The target was a DUF386 domain-containing protein from Negativicutes.

Target sequence: MIYGNIHQQETYEFLPAAIRRCLTFARTPEFAALATGSHPIEGKECFVNIASYTTKPEAECSWEAHKDYLDIHILSEGSEYIDIAFLENMKLGAYHKDSDYQEVTGKSQARVLLQPGDFLICFPEDGHKPGIAAETPAPLKKGIFKVRI

Starting minibinder sequence: SDEIRRLREEVRRRSGAELSELVLRAMLRHFRRKYGPDFSVEDAARIVEERGPISVFFEKAPEYEEEEREARRRRR

Structure prediction before any mutation:
Amino acid sequence: MIYGNIHQQETYEFLPAAIRRCLTFARTPEFAALATGSHPIEGKECFVNIASYTTKPEAECSWEAHKDYLDIHILSEGSEYIDIAFLENMKLGAYHKDSDYQEVTGKSQARVLLQPGDFLICFPEDGHKPGIAAETPAPLKKGIFKVRI
Amino acid sequence: SDEIRRLREEVRRRSGAELSELVLRAMLRHFRRKYGPDFSVEDAARIVEERGPISVFFEKAPEYEEEEREARRRRR
């Protein structure tokens, strides 16, 4: 997993081009203006899901992981905590192949705060629990880029 | 410039997309590197219509990064 900010361009030049392009797009007004829903980028190799929702108490949030894609979570509005843990230390539930969704349970190892422009990259080994209210429940908008592995 | 304004208008007319100036500059820079310096605004807008602006942007991410750097240098 990689936690950073989209405006630190030089810091992230080492990343693969497929990931860097997503961070570059996130700096554009076009990204900020995208409507909620799924937006294709490069066939099945890359797409972005624009989500808008109200954050919740940690106990109401769900752990997840993905097998076929890495995630890049980038906030455009609001804030959230994302709990993280290495999938090796967690219990796997059902895997939903059609949505590339791995149900996961276990103990959090760390928590990150995302604010507008912050990102979290989650690889298949990275269990994550997004949507946690930083203070009180509040609305957010974010992009979740999916890059095929 | 007049070329970027024309490209914006053609992209809007063909595809309904409203693109920012830096994105339009990056697209034109990329297409002219690939197809030659006389590659027209009309042909660029046609490619954007056919492939979609997000997909075309992702081909031109390096050129967009160049335009960002140049835009920062020009700020007063």

All structures and binding effects described here were computed, and none were measured.

The first candidate, L19E+E65M, was predicted to bind much more weakly than the starting design, which remained the baseline. The binder's loop residue Leu19 had rested against target Glu30, while Glu65, on helix 4, had hydrogen-bonded to target Thr24. The candidate could not be placed reliably on the target. A glutamate at 19 may have been repelled by Glu30, and methionine was a poor replacement for a hydrogen-bonding carboxylate.

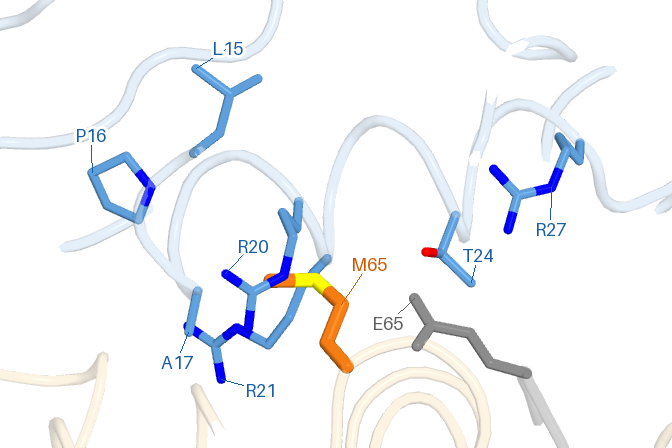
E65M is overlaid on the earlier pose near target Thr24 and Arg27, with the old side chain gray, the new one orange and target residues blue. In every panel, a dashed line is a polar contact in that particular model; only those that persist from model to model count as bonds in the text.

A61D+E65S came out far behind in the prediction and was dropped. On binder helix 4, Ala61 had fitted against target Arg21. Aspartate might have paired with that arginine, but no dependable binding mode emerged. Possibly the spot suited a small nonpolar group, or Ser65 was too short to hold target Thr24.

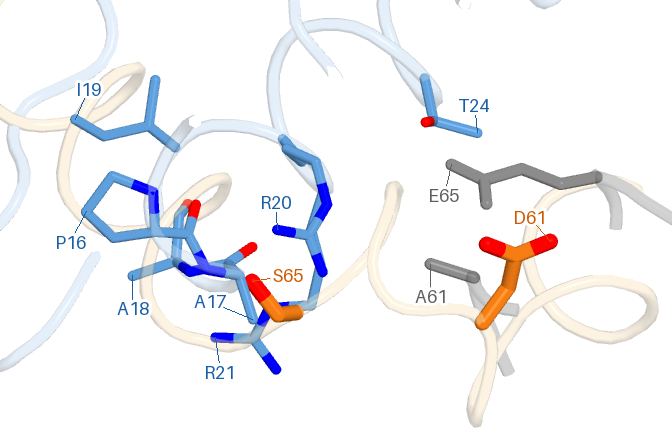
A61D and E65S are laid onto the earlier pose beside target Arg20, Arg21 and Thr24.

With L19R+Y64M, predicted binding was much weaker, and the baseline stood. The binder gave up Tyr64, a helix 4 residue that had lain across target Thr24 and Thr28, and its placement became uncertain. A positive charge near target Glu30 evidently could not rescue the pair, although neither mutation could be blamed alone.

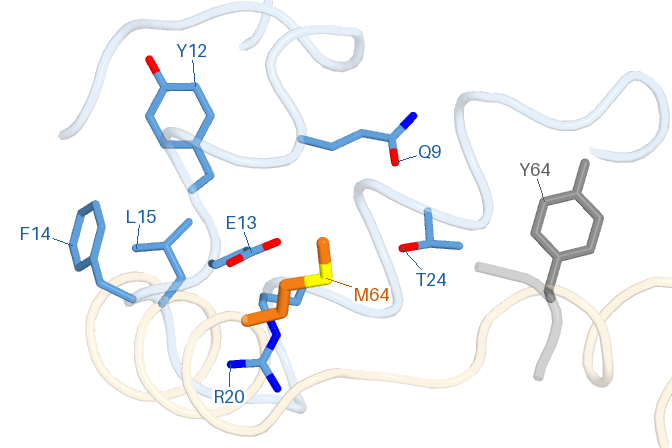
Y64M is superimposed on the earlier pose, with target Tyr12, Phe14 and Thr24 among the residues drawn.

The candidate F58M+Y64S was expected to be a much weaker binder and was set aside. Phe58, on binder helix 4, had nestled among target Arg21, Cys22, Phe25 and Ile41. The new complex was too uncertain to interpret. Flexible methionine probably filled this largely hydrophobic patch less well than a flat ring, and serine offered little of the packing surface of Tyr64.

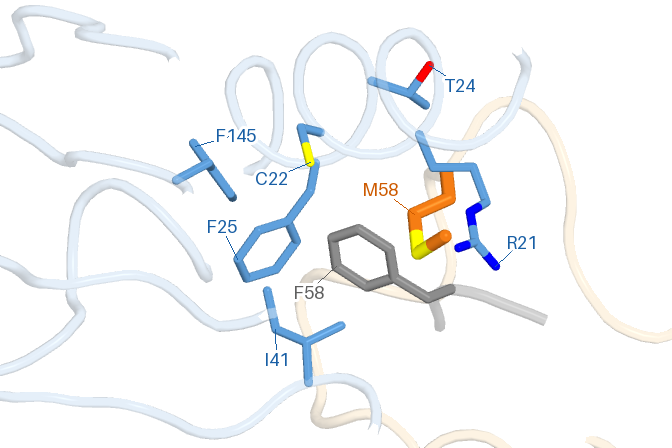
F58M is overlaid on the earlier pose among target Arg21, Cys22, Phe25 and Ile41.

P53Y+I54L was predicted to strengthen binding and became the baseline. On binder helix 4, Pro53 had made no lasting contact, whereas Tyr53 reached target Phe25 and Glu30. Leu54 kept the isoleucine's contacts with target Phe25 and Ile41 and added His39. Broader coverage around Phe25 plausibly outweighed the loss of a hydrogen bond from binder Ser55 to the backbone of target Ile41.

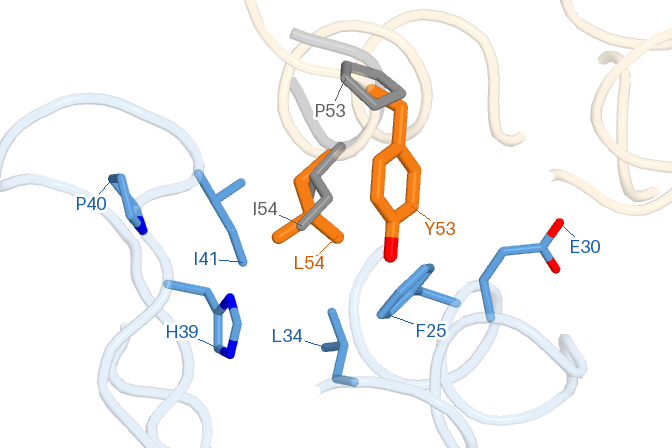
P53Y and I54L are shown with target Phe25, Glu30, His39 and Ile41.

Adding P62E+R75A made predicted binding much stronger, and both mutations were carried forward. Neither helix 4 position touched the target steadily, before or after. Elsewhere, the backbone of binder Phe58 picked up a hydrogen bond to target Arg21, one also seen in the starting design. Removing a proline may have steadied the helix beside the interface, but direct contacts did not explain the gain.

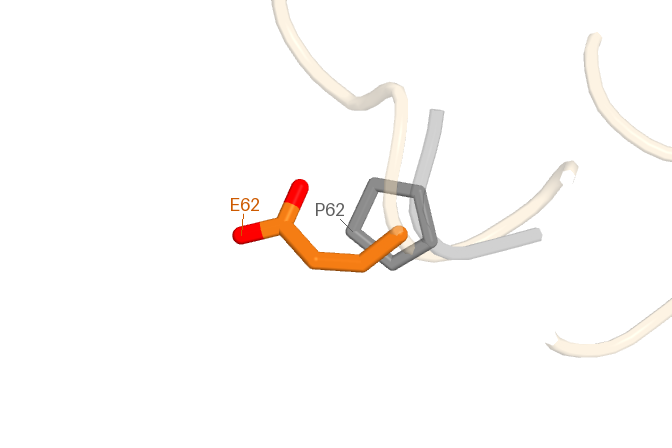
P62E is shown with no target residue close enough to be drawn.

V23A+Y64F came out far behind the new baseline in the prediction. Val23, on binder helix 2, had leaned on target Thr28 and Glu30, and binder Tyr64 on target Thr24 and Thr28. The candidate had no trustworthy bound arrangement and was discarded. Both mutations were modest trims, which suggested that the valine's bulk, the tyrosine's hydroxyl or both mattered on this partly polar surface.

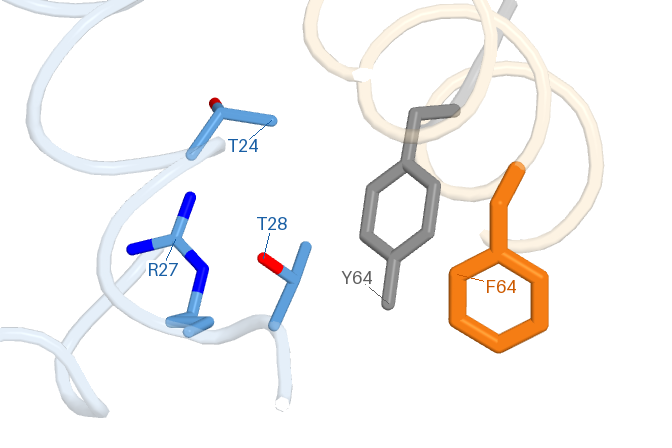
Y64F is shown beside target Thr24, Arg27 and Thr28.

For E65S+R69Q, predicted binding was much weaker, leaving the baseline unchanged. Binder Glu65 had packed against target Thr24 and hydrogen-bonded to it, but Ser65 only grazed target Gln9, Thr24 and Arg27. A helical turn away, binder Arg69 had made no stable contact, and Gln69 merely brushed Gln9. The shorter reach at 65 seemed the likelier cause.

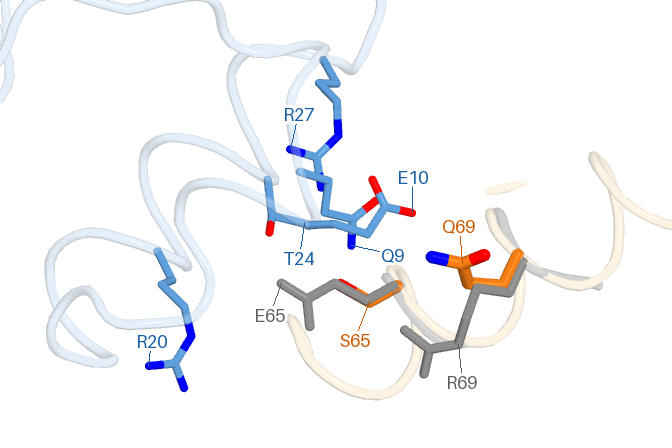
E65S and R69Q are shown with target Gln9, Thr24 and Arg27.

Y53P+L54I, which restored the starting residues at both positions, was predicted to weaken binding greatly. Binder Pro53 lost the tyrosine's contacts with target Phe25 and Glu30, and Ile54 held Phe25 but no longer target Ile41. This supported the value of Tyr53 and Leu54 as a pair, without separating their contributions, and both stayed in the baseline.

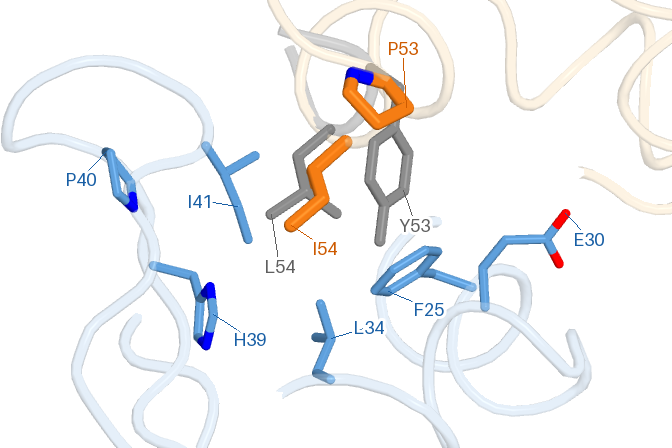
Y53P and L54I are shown near target Phe25, Glu30 and Ile41.

A26G+K60A came out ahead in the prediction and was adopted. Position 26 lay on binder helix 2 and position 60 on helix 4, and neither engaged the target consistently in either design. The smaller side chains may have adjusted how the helices settled together, but the contacts offered no explanation.

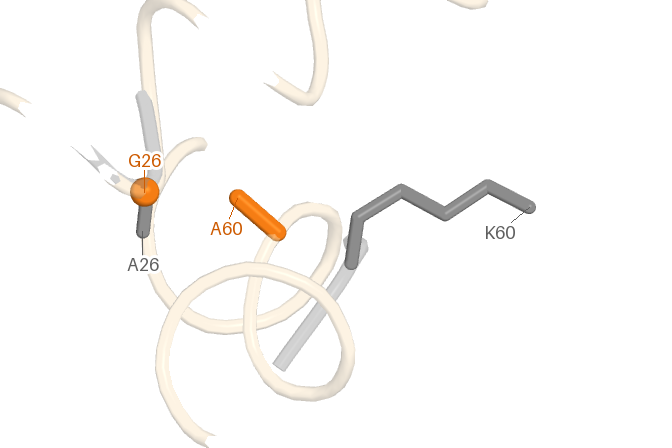
A26G and K60A are shown with no target residue near enough to draw.

F58Q+E68H gave a candidate expected to be a much weaker binder, and it was not kept. Binder Phe58 had occupied the patch around target Phe25 and Ile41. Farther along helix 4, Glu68 had formed a hydrogen bond to target Gln9 and a salt bridge with target Arg27. No reliable complex was obtained. A polar amide probably suited the hydrophobic patch poorly, and the lost charge might also have contributed.

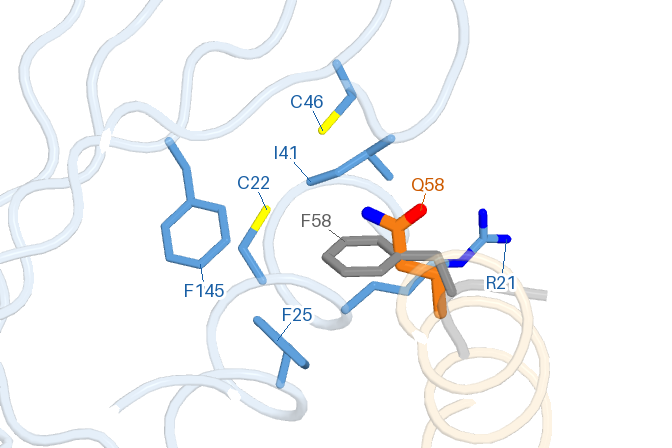
F58Q is laid onto the earlier pose among target Cys22, Phe25, Ile41 and Phe145.

Predicted binding was stronger with L7F+E68V, which became the baseline. Position 7, on binder helix 1, had no persistent target contact with either side chain. Val68 gave up the glutamate's bonds to target Gln9 and Arg27, and binder Leu54 lost touch with target His39. However, binder Glu65 gained a hydrogen bond to Gln9 and, in this design, also paired with Arg27. It may have taken over the role of Glu68, though that did not fully explain a gain. The result also pointed to F58Q as the likelier problem in the preceding candidate.

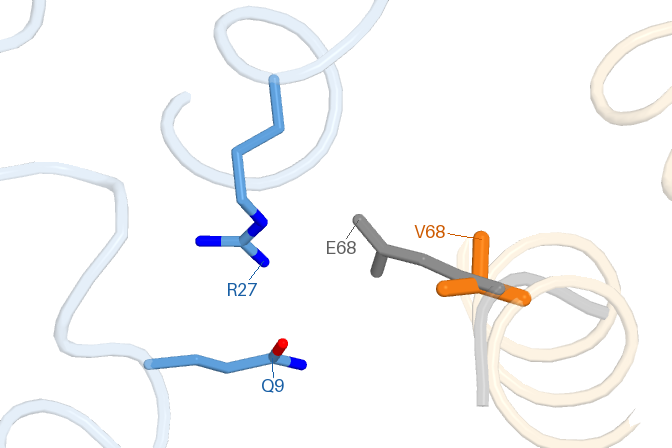
E68V is shown with target Gln9 and Arg27.

L54M+A61D was predicted to weaken binding sharply and was discarded. Binder Leu54 had sat against target Phe25 and Ile41, and Ala61 against target Arg21. The binder shifted to a pose in which neither new residue kept a contact, and its Phe58 lost target Phe145. Both candidates containing Asp61 had fared badly, consistent with a poor fit there, though each carried another interface mutation.

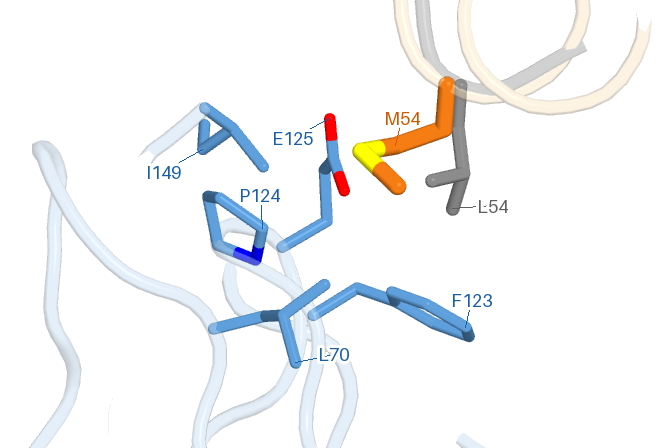
L54M is shown with the old binder laid onto the new pose, near target Leu70, Phe123 and Pro124.

The prediction put L19F+V23Q far behind, so the baseline held. Binder Leu19 and Val23 had both touched target Glu30, with the valine also meeting target Thr28. The candidate found no well-defined position. A bulkier ring in the loop or a longer, polar side chain on helix 2 may have spoiled a close aliphatic fit.

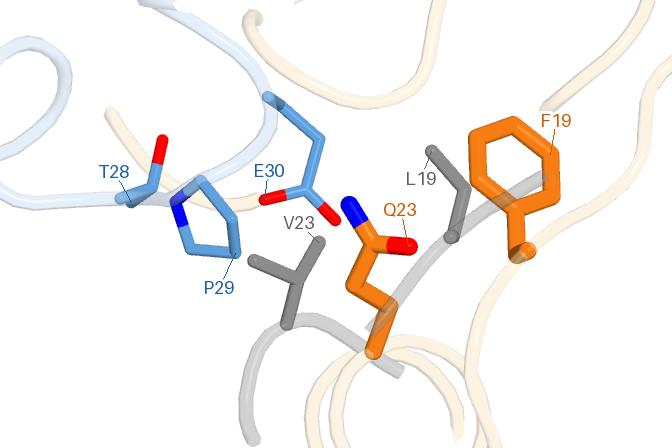
L19F and V23Q are overlaid on the earlier pose beside target Thr28, Pro29 and Glu30.

With F57Q+E65T, the design was expected to be a much weaker binder, and neither mutation was retained. Phe57, on binder helix 4, had covered target Thr24, Phe25 and Thr28, while binder Glu65 had linked target Gln9, Thr24 and Arg27. The new contacts could not be assigned with confidence. Glutamine presumably lacked the ring's broad nonpolar face, and threonine the glutamate's reach and charge.

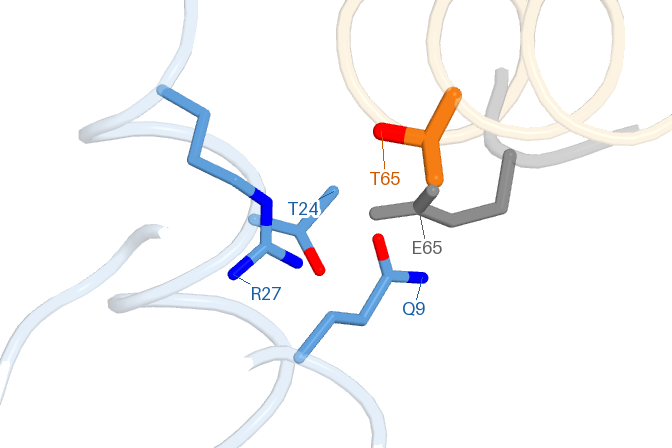
E65T is shown near target Gln9, Thr24 and Arg27.

F58I+E65K made predicted binding much weaker and was rejected. Binder Phe58 had contacted target Arg21, Cys22, Phe25, Ile41 and Phe145, and the candidate yielded no credible pose. Although hydrophobic, the shorter, branched isoleucine may not have reached as deeply. Lys65 would also have brought a positive charge toward target Arg27, where glutamate had made a salt bridge.

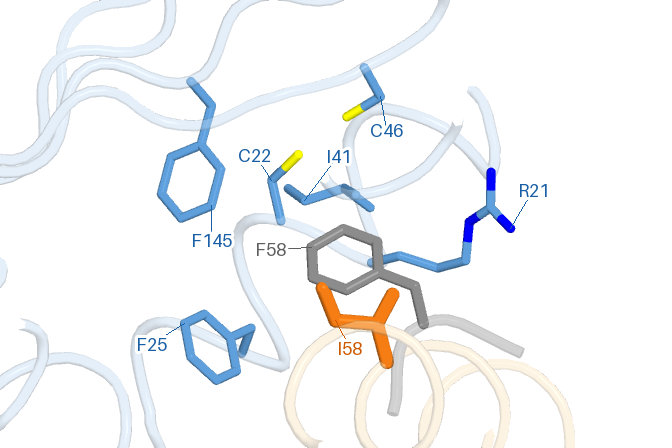
F58I is superimposed on the earlier pose among target Arg21, Phe25, Ile41 and Phe145.

S20H+F58Q came out far behind in the prediction, and the baseline was kept. In the binder loop, Ser20 had hydrogen-bonded to target Glu30 through both backbone and side chain. The candidate's binding geometry was unresolved. Histidine may have been too large to reproduce that arrangement, while Gln58 again offered a polar group to a hydrophobic patch.

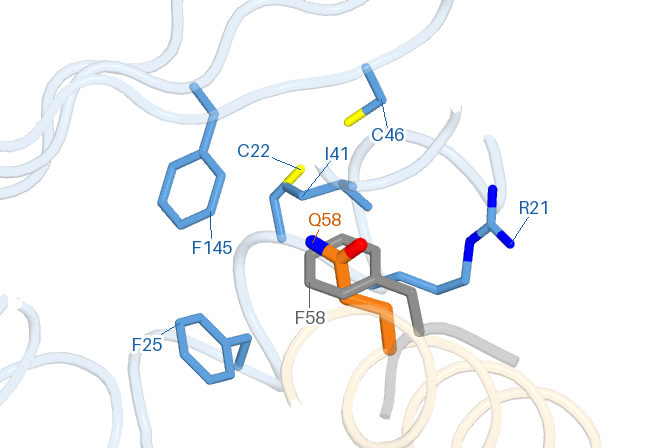
F58Q is overlaid on the earlier pose near target Arg21, Cys22, Phe25 and Ile41.

L54W+F57G was predicted to weaken binding greatly and was not adopted. Binder Leu54 and Phe57 had both pressed against target Phe25, and without them no convincing complex formed. Tryptophan may have crowded the space by target Ile41, while glycine removed an aromatic contact and could have loosened the helix.

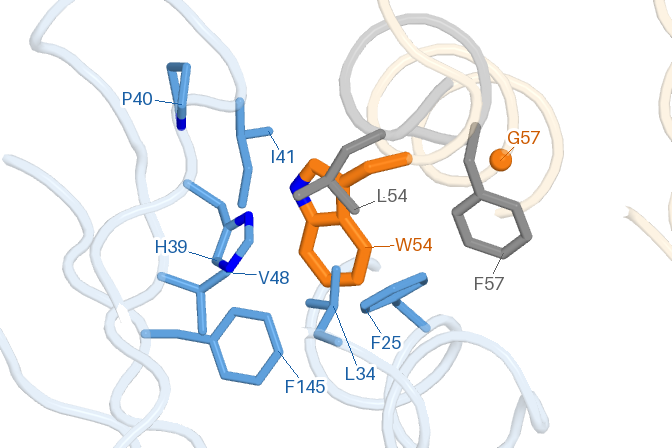
L54W and F57G are laid onto the earlier pose with target Phe25, His39 and Ile41.

The best design overall was the baseline established by L7F+E68V, carrying L7F+A26G+P53Y+I54L+K60A+P62E+E68V+R75A relative to the start. Its predicted binding was much stronger than the starting design's, and its interface was modelled with confidence.

Final sequence: SDEIRRFREEVRRRSGAELSELVLRGMLRHFRRKYGPDFSVEDAARIVEERGYLSVFFEAAEEYEEEVREARRRAR

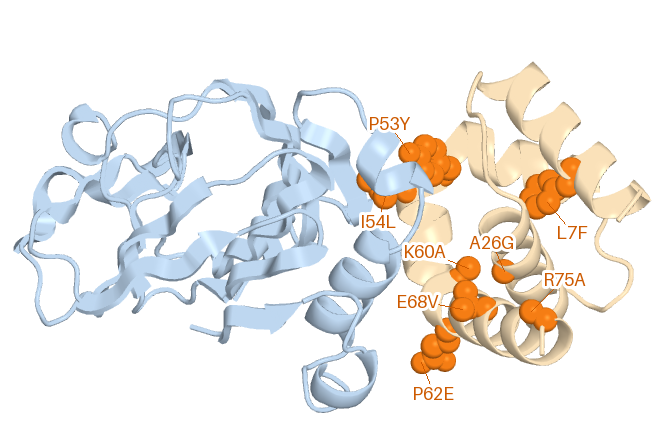
The final complex is shown with the target pale blue, the binder pale orange and the side chains that differ from the start as orange spheres.

The predictions favored a hydrophobic face on binder helix 4, centered on target Phe25 and Ile41. It combined aromatic side chains at 53, 57 and 58 with leucine at 54 and a small alanine at 61, against target Arg21. Around this core, binder Tyr64 covered target Thr24 and Thr28, and the long, acidic Glu65 engaged target Gln9, Thr24 and Arg27. Binder Ser55 again hydrogen-bonded to the backbone of target Ile41 in the final design. Near target Glu30, the favored binder residues were aliphatic Leu19 and Val23 and a small hydrogen-bonding Ser20.

The predictions also favored designs without prolines at 53 and 62, and tolerated losing the charge at 68. They disfavored candidates that replaced Phe57, Phe58 or Tyr64, put a charge at 19 or 61, or shortened, neutralized or reversed the charge of Glu65. Because mutations were always made in pairs, each single-position preference remained an inference.